Target, a bacterial putative pterin-4-alpha-carbinolamine dehydratase: MELISFHNIQNFLIELPGWKFENKCLVKEFKFNDYMAGITFVNRLAEQAEGENHHPDLEIGWCRVLVSCTSHDLGGVTDKDVMLAKIAEELF

Starting design, an 87-residue minibinder: STAEVIARVRRLKAAVEEQPDDPELYDEIEVELREVLRLLESEPEFEAMYELQEALDEAGTPEAKRLVDVINEGAVEQRRRNKEAAR

This is the structural model for those sequences.
């Protein structure tokens, strides 16, 4: 498992609209029509993350969820983080 | 050239590091940053841009955070353009 360079992160971001790379994390804020849609999204994402044994950081607000993906042990973004971002997009 | 792009980005990085709390400096940096973003082609140029982004993250001011957004938007767009041009 290796860190992805800034240059190569841009390749992945081309296919992940609304995601950005900041503070060594892939991040996106998801917005929902009602509060429980956001909670449902979180629960589904959490189930997938548990199955992959790799987890995002999540901040839940009113009808919004901020998803942050990074590999804390390496201090940056790896293929597992890109995978989590793609899973989040599929569930949303 | 690659060397010229890297030097321009590094000059911006140095400016942020020397005067991280000067709001008017960030307006000047933004103008040059937007120009240089359109010139990024090679991995070393993108790496220099990442180093500038790290300096902006460290500064942490609202103006610096706005420029990180500029970098995010510009770098992805420029990478997309470069891939299309290479076909």
């Amino acid at each position: 498992m290796e860190l992805i360079s800034f240059h190569n992160i841009q390749n992945f971001l081309i296919e992940l609209p609304g995601w950005k790379f900041e503070n060594k994390c892939l991040v996106k804020e998801f917005k929902f029509n009602d509060y429980m849609a956001g909670i449902t999204f979180v629960n589904r994402l959490a189930e997938q993350a548990e199955g992959e044994n790799h987890h995002p950081d999540l901040e839940i607000g009113w009808c919004r969820v901020l998803v942050s993906c990074t590999s804390h042990d390496l201090g940056g973004v790896t293929d597992k983080d890109v995978m989590l971002a793609k899973i989040a997009e599929e569930l949303f | 050239s690659t060397a010229e792009v890297i030097a321009r980005v590094r000059r911006l990085k140095a400016a942020v590091e020397e005067q991280p709390d000067d709001p008017e400096l960030y307006d000047e940096i933004e103008v040059e940053l937007r120009e240089v973003l359109r010139l990024l082609e090679s991995e070393p140029e993108f790496e220099a841009m990442y180093e500038l982004q790290e300096a902006l993250d460290e500064a942490g001011t609202p103006e610096a955070k706005r420029l990180v957004d500029v970098i995010n938007e510009g770098a992805v767009e420029q990478r997309r353009r470069n891939k299309e041009a290479a076909r």

The site spanned a target helix carrying Phe6, His7, Gln10, Asn11, Leu13 and Ile14, a strand carrying Lys20, Phe21 and Glu22, and the loop beginning at Asn23. The binder met it with helices 3 and 4, covering nonpolar side chains and hydrogen bonding to exposed backbone. All structures and effects on binding were computed, not measured.

## Variant 1: Asp69Pro + Arg79Lys

In binder helix 4, Asp69 formed a salt bridge with target Lys20, and Arg79 hydrogen bonded to target His7 and Asn11. Replacing both gave a far poorer predicted binder than the start. No reliable pose emerged; proline may have disrupted the helix, though its effect was not isolated.

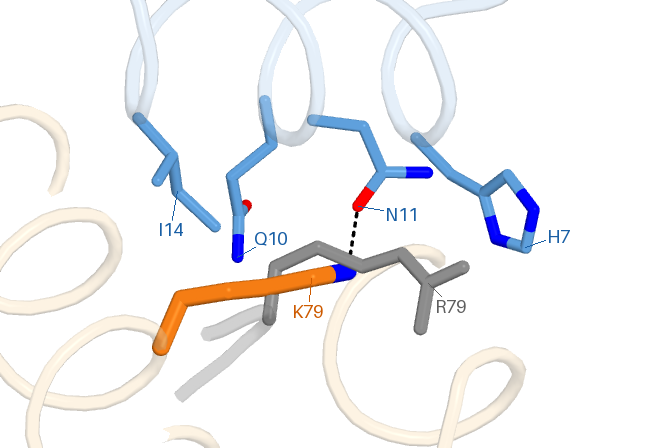
Arg79Lys, with the old side chain gray, the new one orange, and target His7, Gln10, Asn11 and Ile14 blue. Throughout, dashed lines are the polar contacts of just the one model drawn; the text counts only contacts that most of the models share.

## Variant 2: Phe46Gly

Phe46, in binder helix 3, rested against target Phe6, His7 and Gln10. With glycine there, the design was a far poorer predicted binder and could not be placed with confidence. Losing the ring probably left a hollow at the interface, and glycine also tends to loosen helices.

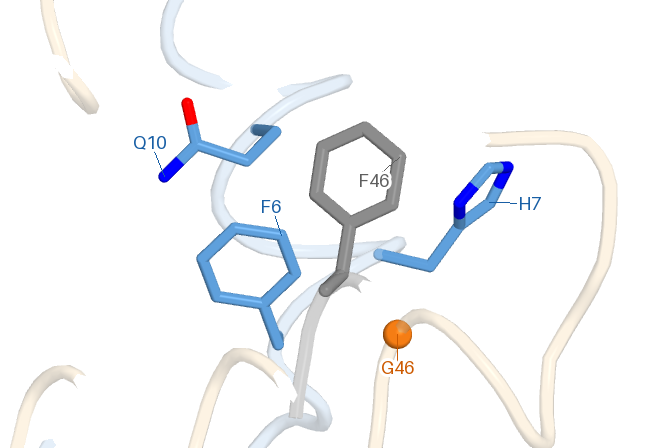
Phe46Gly beside target Phe6, His7 and Gln10.

## Variant 3: Asn72Glu

Asn72, in binder helix 4, lay against target Lys20 and hydrogen bonded to the backbone of target Phe21. Glutamate made a far poorer predicted binder, with no dependable pose. A longer, negative side chain may fit badly so near target Glu22.

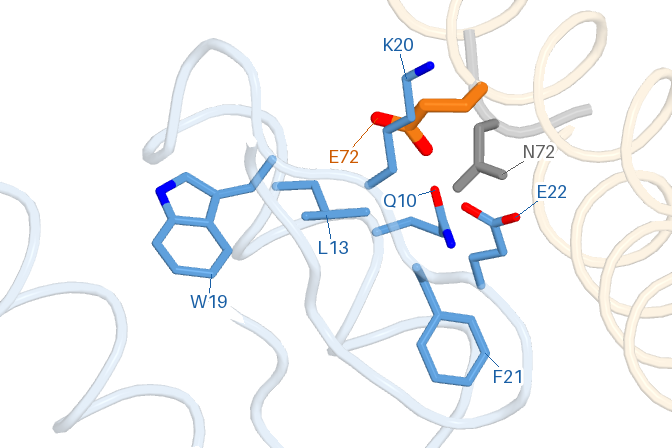
Asn72Glu with nearby target residues, including Lys20, Phe21 and Glu22.

## Variant 4: Val76Met

Val76, in binder helix 4, covered target Leu13 and Ile14. The methionine variant was about as good a predicted binder as the start, which remained the running best. Methionine covered the same pair, suggesting that this nonpolar patch accepts more than one shape.

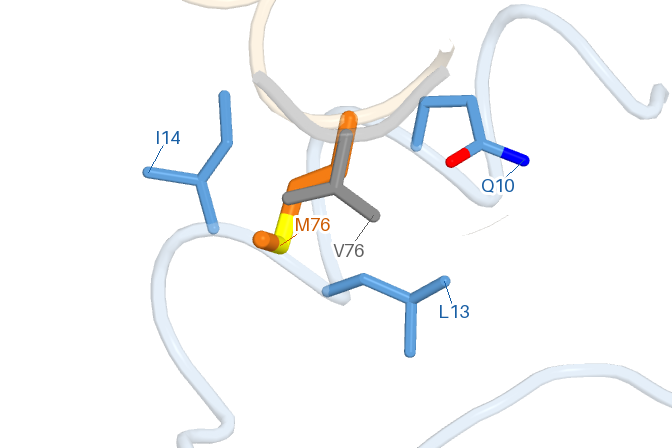
Val76Met beside target Gln10, Leu13 and Ile14.

## Variant 5: Glu41Lys + Arg79Ala

Binder loop residue Glu41 grazed target His7, while Arg79 reached across target His7, Gln10 and Asn11. The double mutant was a far better predicted binder and became the running best. Lys41 stayed peripheral, Ala79 touched only Gln10, and binder Glu43 gained a hydrogen bond to His7. Removing the bulky arginine may have let the target helix settle better, but neither mutation was tested alone.

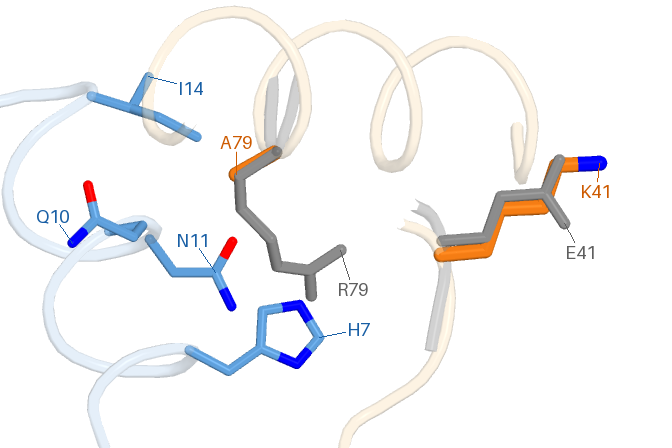
Glu41Lys + Arg79Ala with target His7, Gln10, Asn11 and Ile14.

## Variant 6: Glu43Ser + Ala75Ile

Binder Glu43, in helix 3, hydrogen bonded to target His7, and Ala75, in helix 4, sat against target Phe6 and Gln10. This variant was a far poorer predicted binder than the running best. Its pose was uncertain; crowding by isoleucine, loss of the His7 bond, or both could have been responsible.

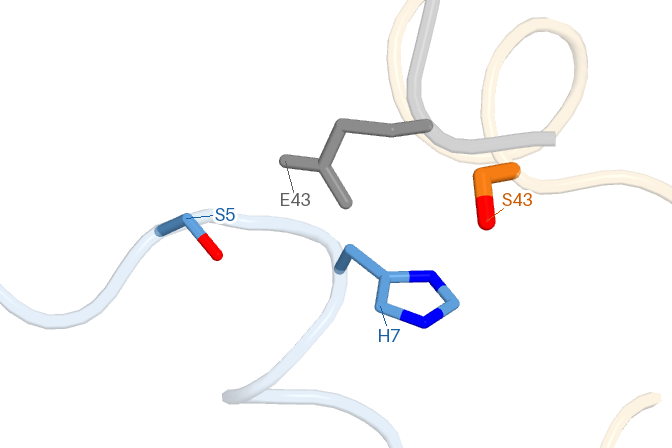
Glu43Ser near target Ser5 and His7.

## Variant 7: Asp69His + Asn72Asp

Binder Asp69 and Asn72 held the target strand at Lys20 and Phe21. Changing both produced a poorer predicted binder. His69 hardly reached Lys20, and Asp72 lost the backbone bond while approaching target Glu22. Binder Gln53 and Asp57 also lost their bonds to target backbone, so charge repulsion may have loosened this edge.

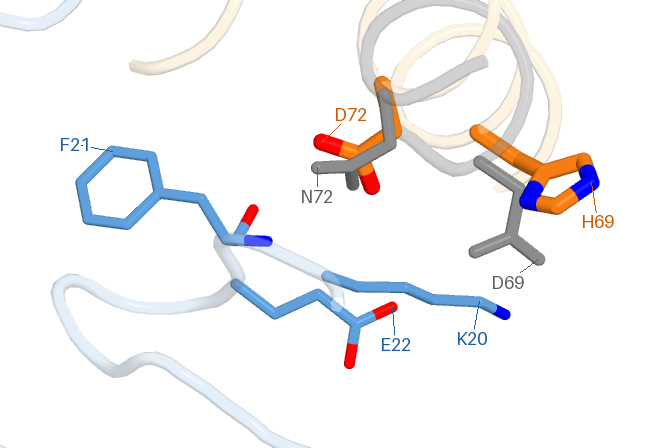
Asp69His + Asn72Asp along target Lys20, Phe21 and Glu22.

## Variant 8: Glu43Asp + Asp69Ala

These mutations shortened the binder's partners for target His7 and Lys20, respectively. The result was a comparable predicted binder and was not kept. Asp43 still bonded to His7, Ala69 made no lasting contact, and binder Lys83 paired with target Glu15. The Lys20 salt bridge therefore seemed dispensable, or at least replaceable.

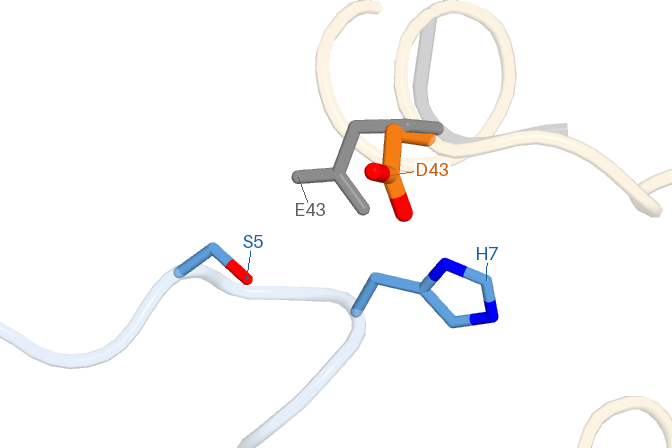
Glu43Asp near target Ser5 and His7.

## Variant 9: Tyr50Glu

Tyr50, in binder helix 3, leaned on target Phe6 and Phe21. Glutamate left the design neither a better nor a poorer predicted binder, and tyrosine stayed. Glu50 touched only Phe6, suggesting that the ring's contact with Phe21 added little.

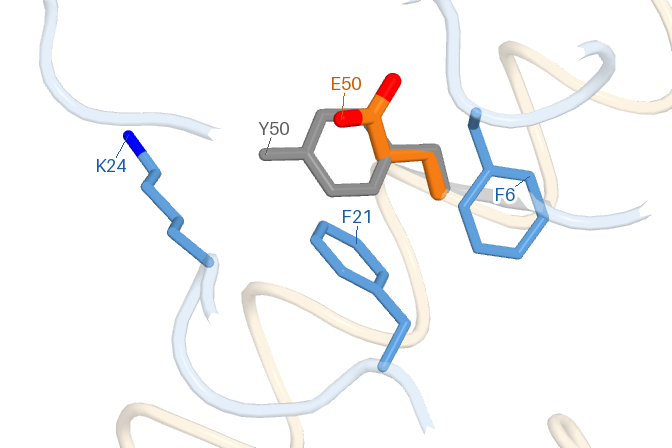
Tyr50Glu with target Phe6, Phe21 and Lys24.

## Variant 10: Val68Ala + Val76Leu

In binder helix 4, Val68 skimmed target Glu22 and Val76 covered target Leu13 and Ile14. As a predicted binder, the variant roughly matched the running best without replacing it. Ala68 made no steady contact, and Leu76 kept the patch covered while its backbone bonded to target Gln10. Such gains may have offset the bonds to target backbone lost by binder Gln53 and Asp57.

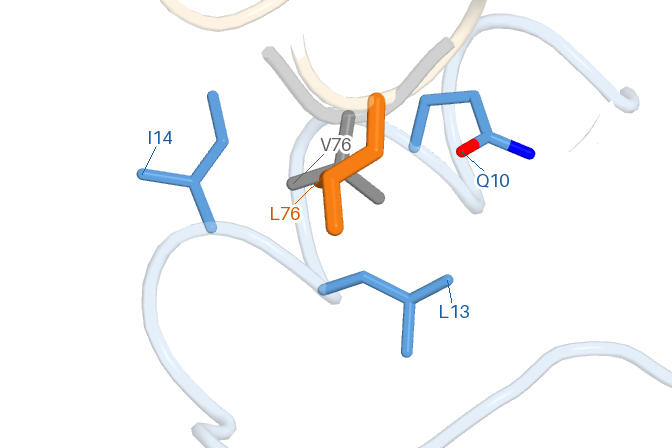
Val76Leu beside target Gln10, Leu13 and Ile14.

## Variant 11: Lys83Leu

Lys83, late in binder helix 4, only brushed target Ile14. Leucine gave a similar predicted binder and was not adopted. It scarcely reached target Asn11 and Ile14, probably burying too little surface to matter.

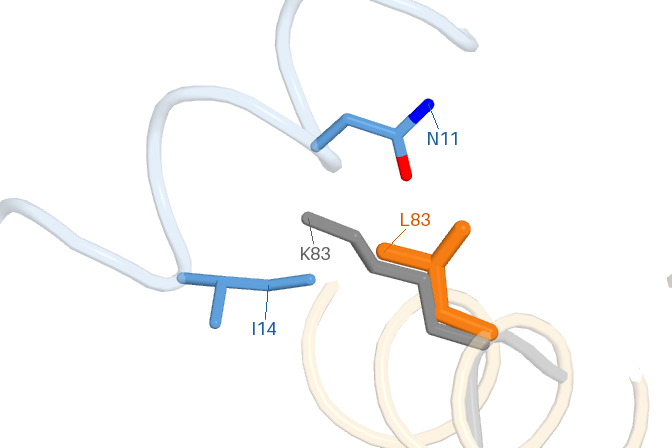
Lys83Leu near target Asn11 and Ile14.

## Variant 12: Phe46Trp

This mutation enlarged the binder ring that lay against target Phe6, His7 and Gln10. A better predicted binder resulted, and it became the running best. Trp46 retained all three contacts and added a hydrogen bond to His7. Unlike glycine, tryptophan plausibly filled this partly polar hollow while offering a ring NH.

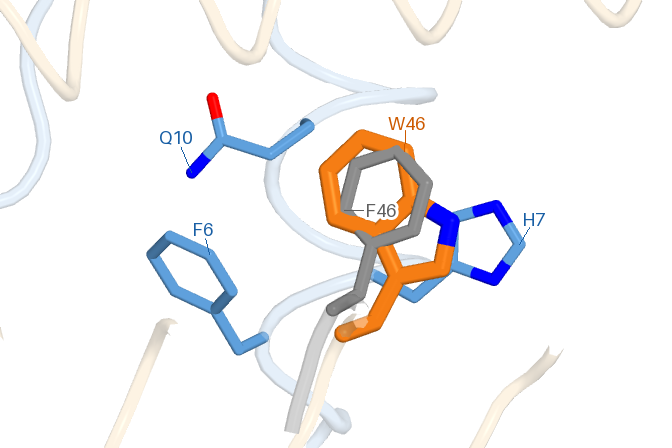
Phe46Trp beside target Phe6, His7 and Gln10.

## Variant 13: Glu63Gly

Glu63, in binder helix 4, had no persistent contact with the target. The glycine variant was an essentially unchanged predicted binder and was set aside. Gly63 made none either, as expected for a position outside the interface.

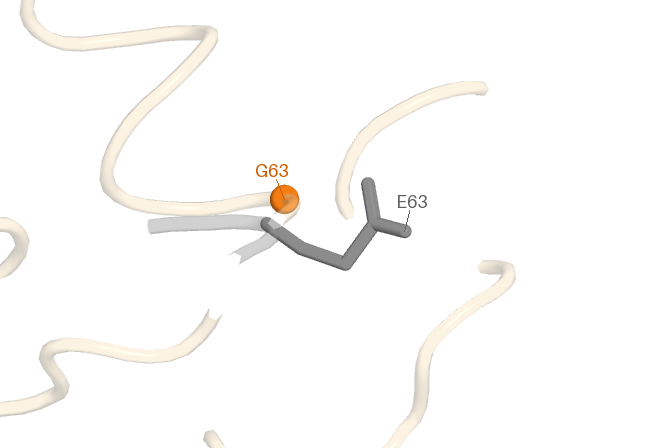
Glu63Gly, with no target residue near enough to show.

## Variant 14: Glu43Asn + Asp69Tyr

The binder's acidic partners for target His7 and Lys20 were both made neutral. This yielded a far poorer predicted binder. Tyr69 touched Lys20 and hydrogen bonded to target Glu22, but Asn43 hardly reached His7, binder Trp46 lost its His7 bond, and binder Met49 left target Phe6. A weakened hold on the target helix was a likely cause, though either mutation could have contributed.

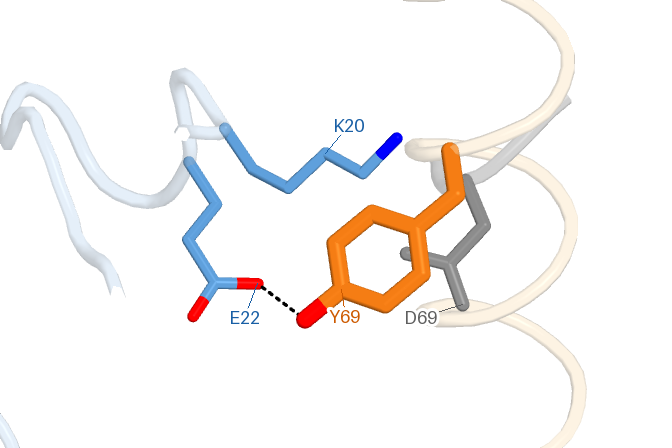
Asp69Tyr beside target Lys20 and Glu22.

## Variant 15: Tyr50Glu

Binder Tyr50, still against target Phe6 and Phe21, was changed to glutamate again, now with Trp46 present. The variant was about as good a predicted binder as the running best and was not kept. Only the Phe6 contact remained, which apparently sufficed.

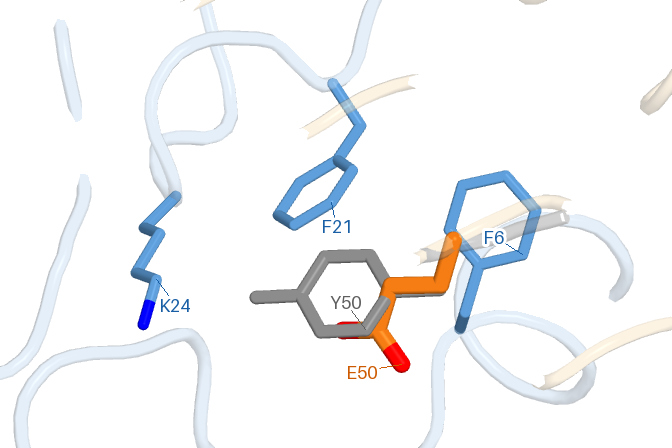
Tyr50Glu with target Phe6, Phe21 and Lys24.

## Variant 16: Asp57Glu

Asp57, in binder helix 3, touched target Asn23 and hydrogen bonded to its backbone. Lengthening it by one carbon made a better predicted binder, the new running best. Glu57 made the same contacts, and binder Ala75 regained a contact with target Phe6 that had lapsed with Phe46Trp. Extra reach may have eased the fit, but the contacts did not clearly explain the gain.

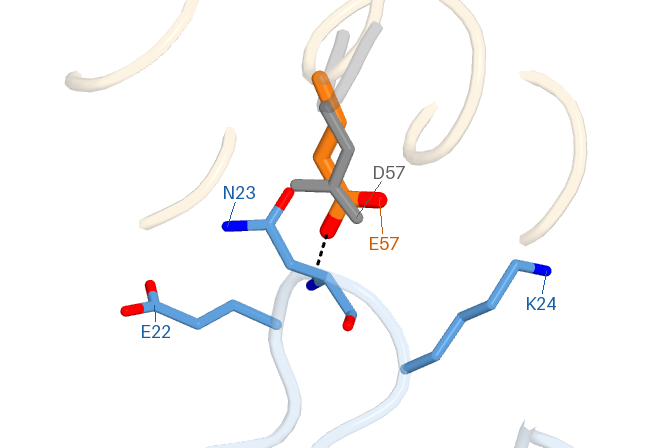
Asp57Glu by target Glu22, Asn23 and Lys24.

## Variant 17: Tyr50His + Val76Phe

Binder Tyr50 met target Phe6 and Phe21, while Val76 met target Leu13 and Ile14. Together the mutations gave a poorer predicted binder. Both new rings kept those partners, but binder Asn72 no longer lay against target Lys20. Since position 50 had tolerated glutamate, the rigid bulk of Phe76 was the likelier cause, though unproven.

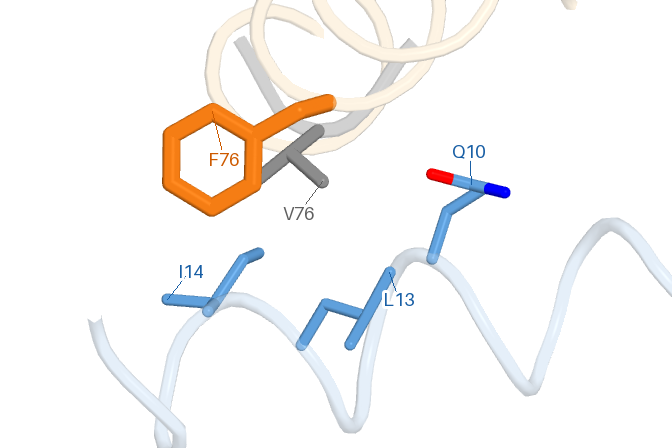
Val76Phe beside target Gln10, Leu13 and Ile14.

## Variant 18: Lys83Leu

In the running best, binder Lys83 lightly touched target Ile14 and Glu15. Leucine again gave an equivalent predicted binder, and lysine stayed. This time Leu83 did rest on Ile14, but packing at this rim seemed to bring no net benefit.

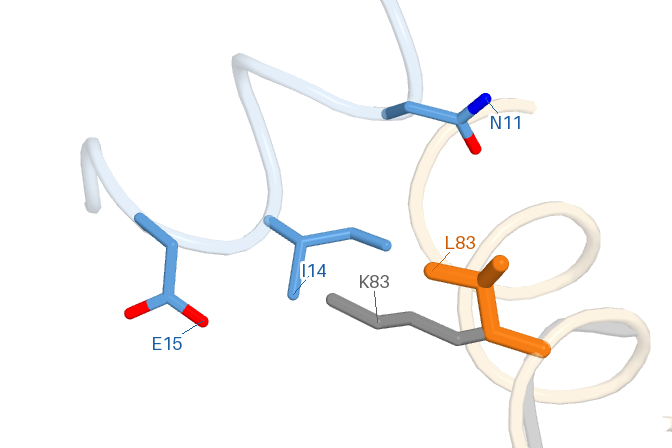
Lys83Leu near target Asn11, Ile14 and Glu15.

## Variant 19: Tyr50Arg

Arginine replaced the binder tyrosine that contacted target Phe6 and Phe21. The predicted binder was on a par with the running best, which stood. Arg50 kept only Phe6, and binder Asn72 lost its bond to the Phe21 backbone. Position 50 apparently accepted either charge.

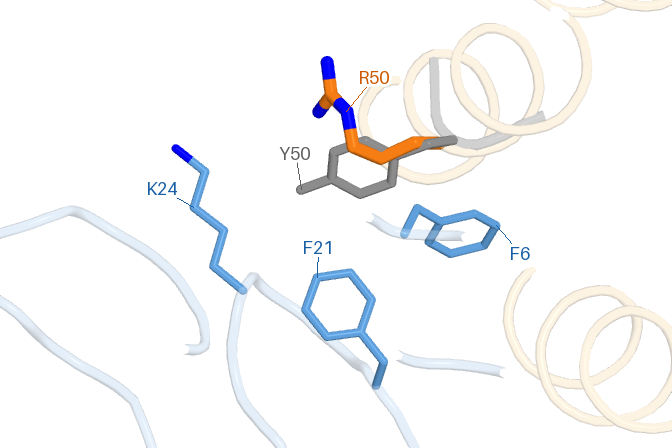
Tyr50Arg with target Phe6, Phe21 and Lys24.

## The overall best

Variant 16, carrying Glu41Lys + Phe46Trp + Asp57Glu + Arg79Ala, was the overall best. It was a far better predicted binder than the start, with a confidently modelled interface.

Final sequence: STAEVIARVRRLKAAVEEQPDDPELYDEIEVELREVLRLLKSEPEWEAMYELQEALEEAGTPEAKRLVDVINEGAVEQARRNKEAAR

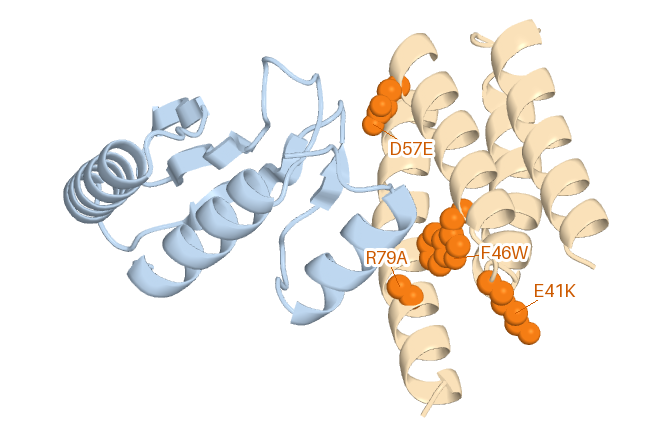
The final complex, with the target pale blue, the binder pale orange and side chains that differ from the start as orange spheres.

## What this target wants

Against the target helix, the predictions favored a large aromatic at binder position 46, preferably tryptophan, and seemingly an acid at 43 to bond with target His7. Alanine suited 75 and 79, although these positions, like 43, changed only in pairs, and Ala79 arrived with Lys41. Target Leu13 and Ile14 were served by valine, methionine or leucine at 76.

Along the target strand and loop, the predictions favored neutral asparagine at binder position 72 and glutamate at 57 to reach the Asn23 backbone. In the final model, binder Gln53 also bonded to the target Phe21 backbone, Met49 covered target Phe6, and Glu54 paired with target Lys24; none of these was varied. Binder positions 50, 63 and 83 tolerated the single mutations tried.

The predictions most clearly disfavored glycine at 46 and negative charge at 72. Proline or tyrosine at 69, isoleucine at 75 and phenylalanine at 76 were also suspect, but only on the evidence of double mutants.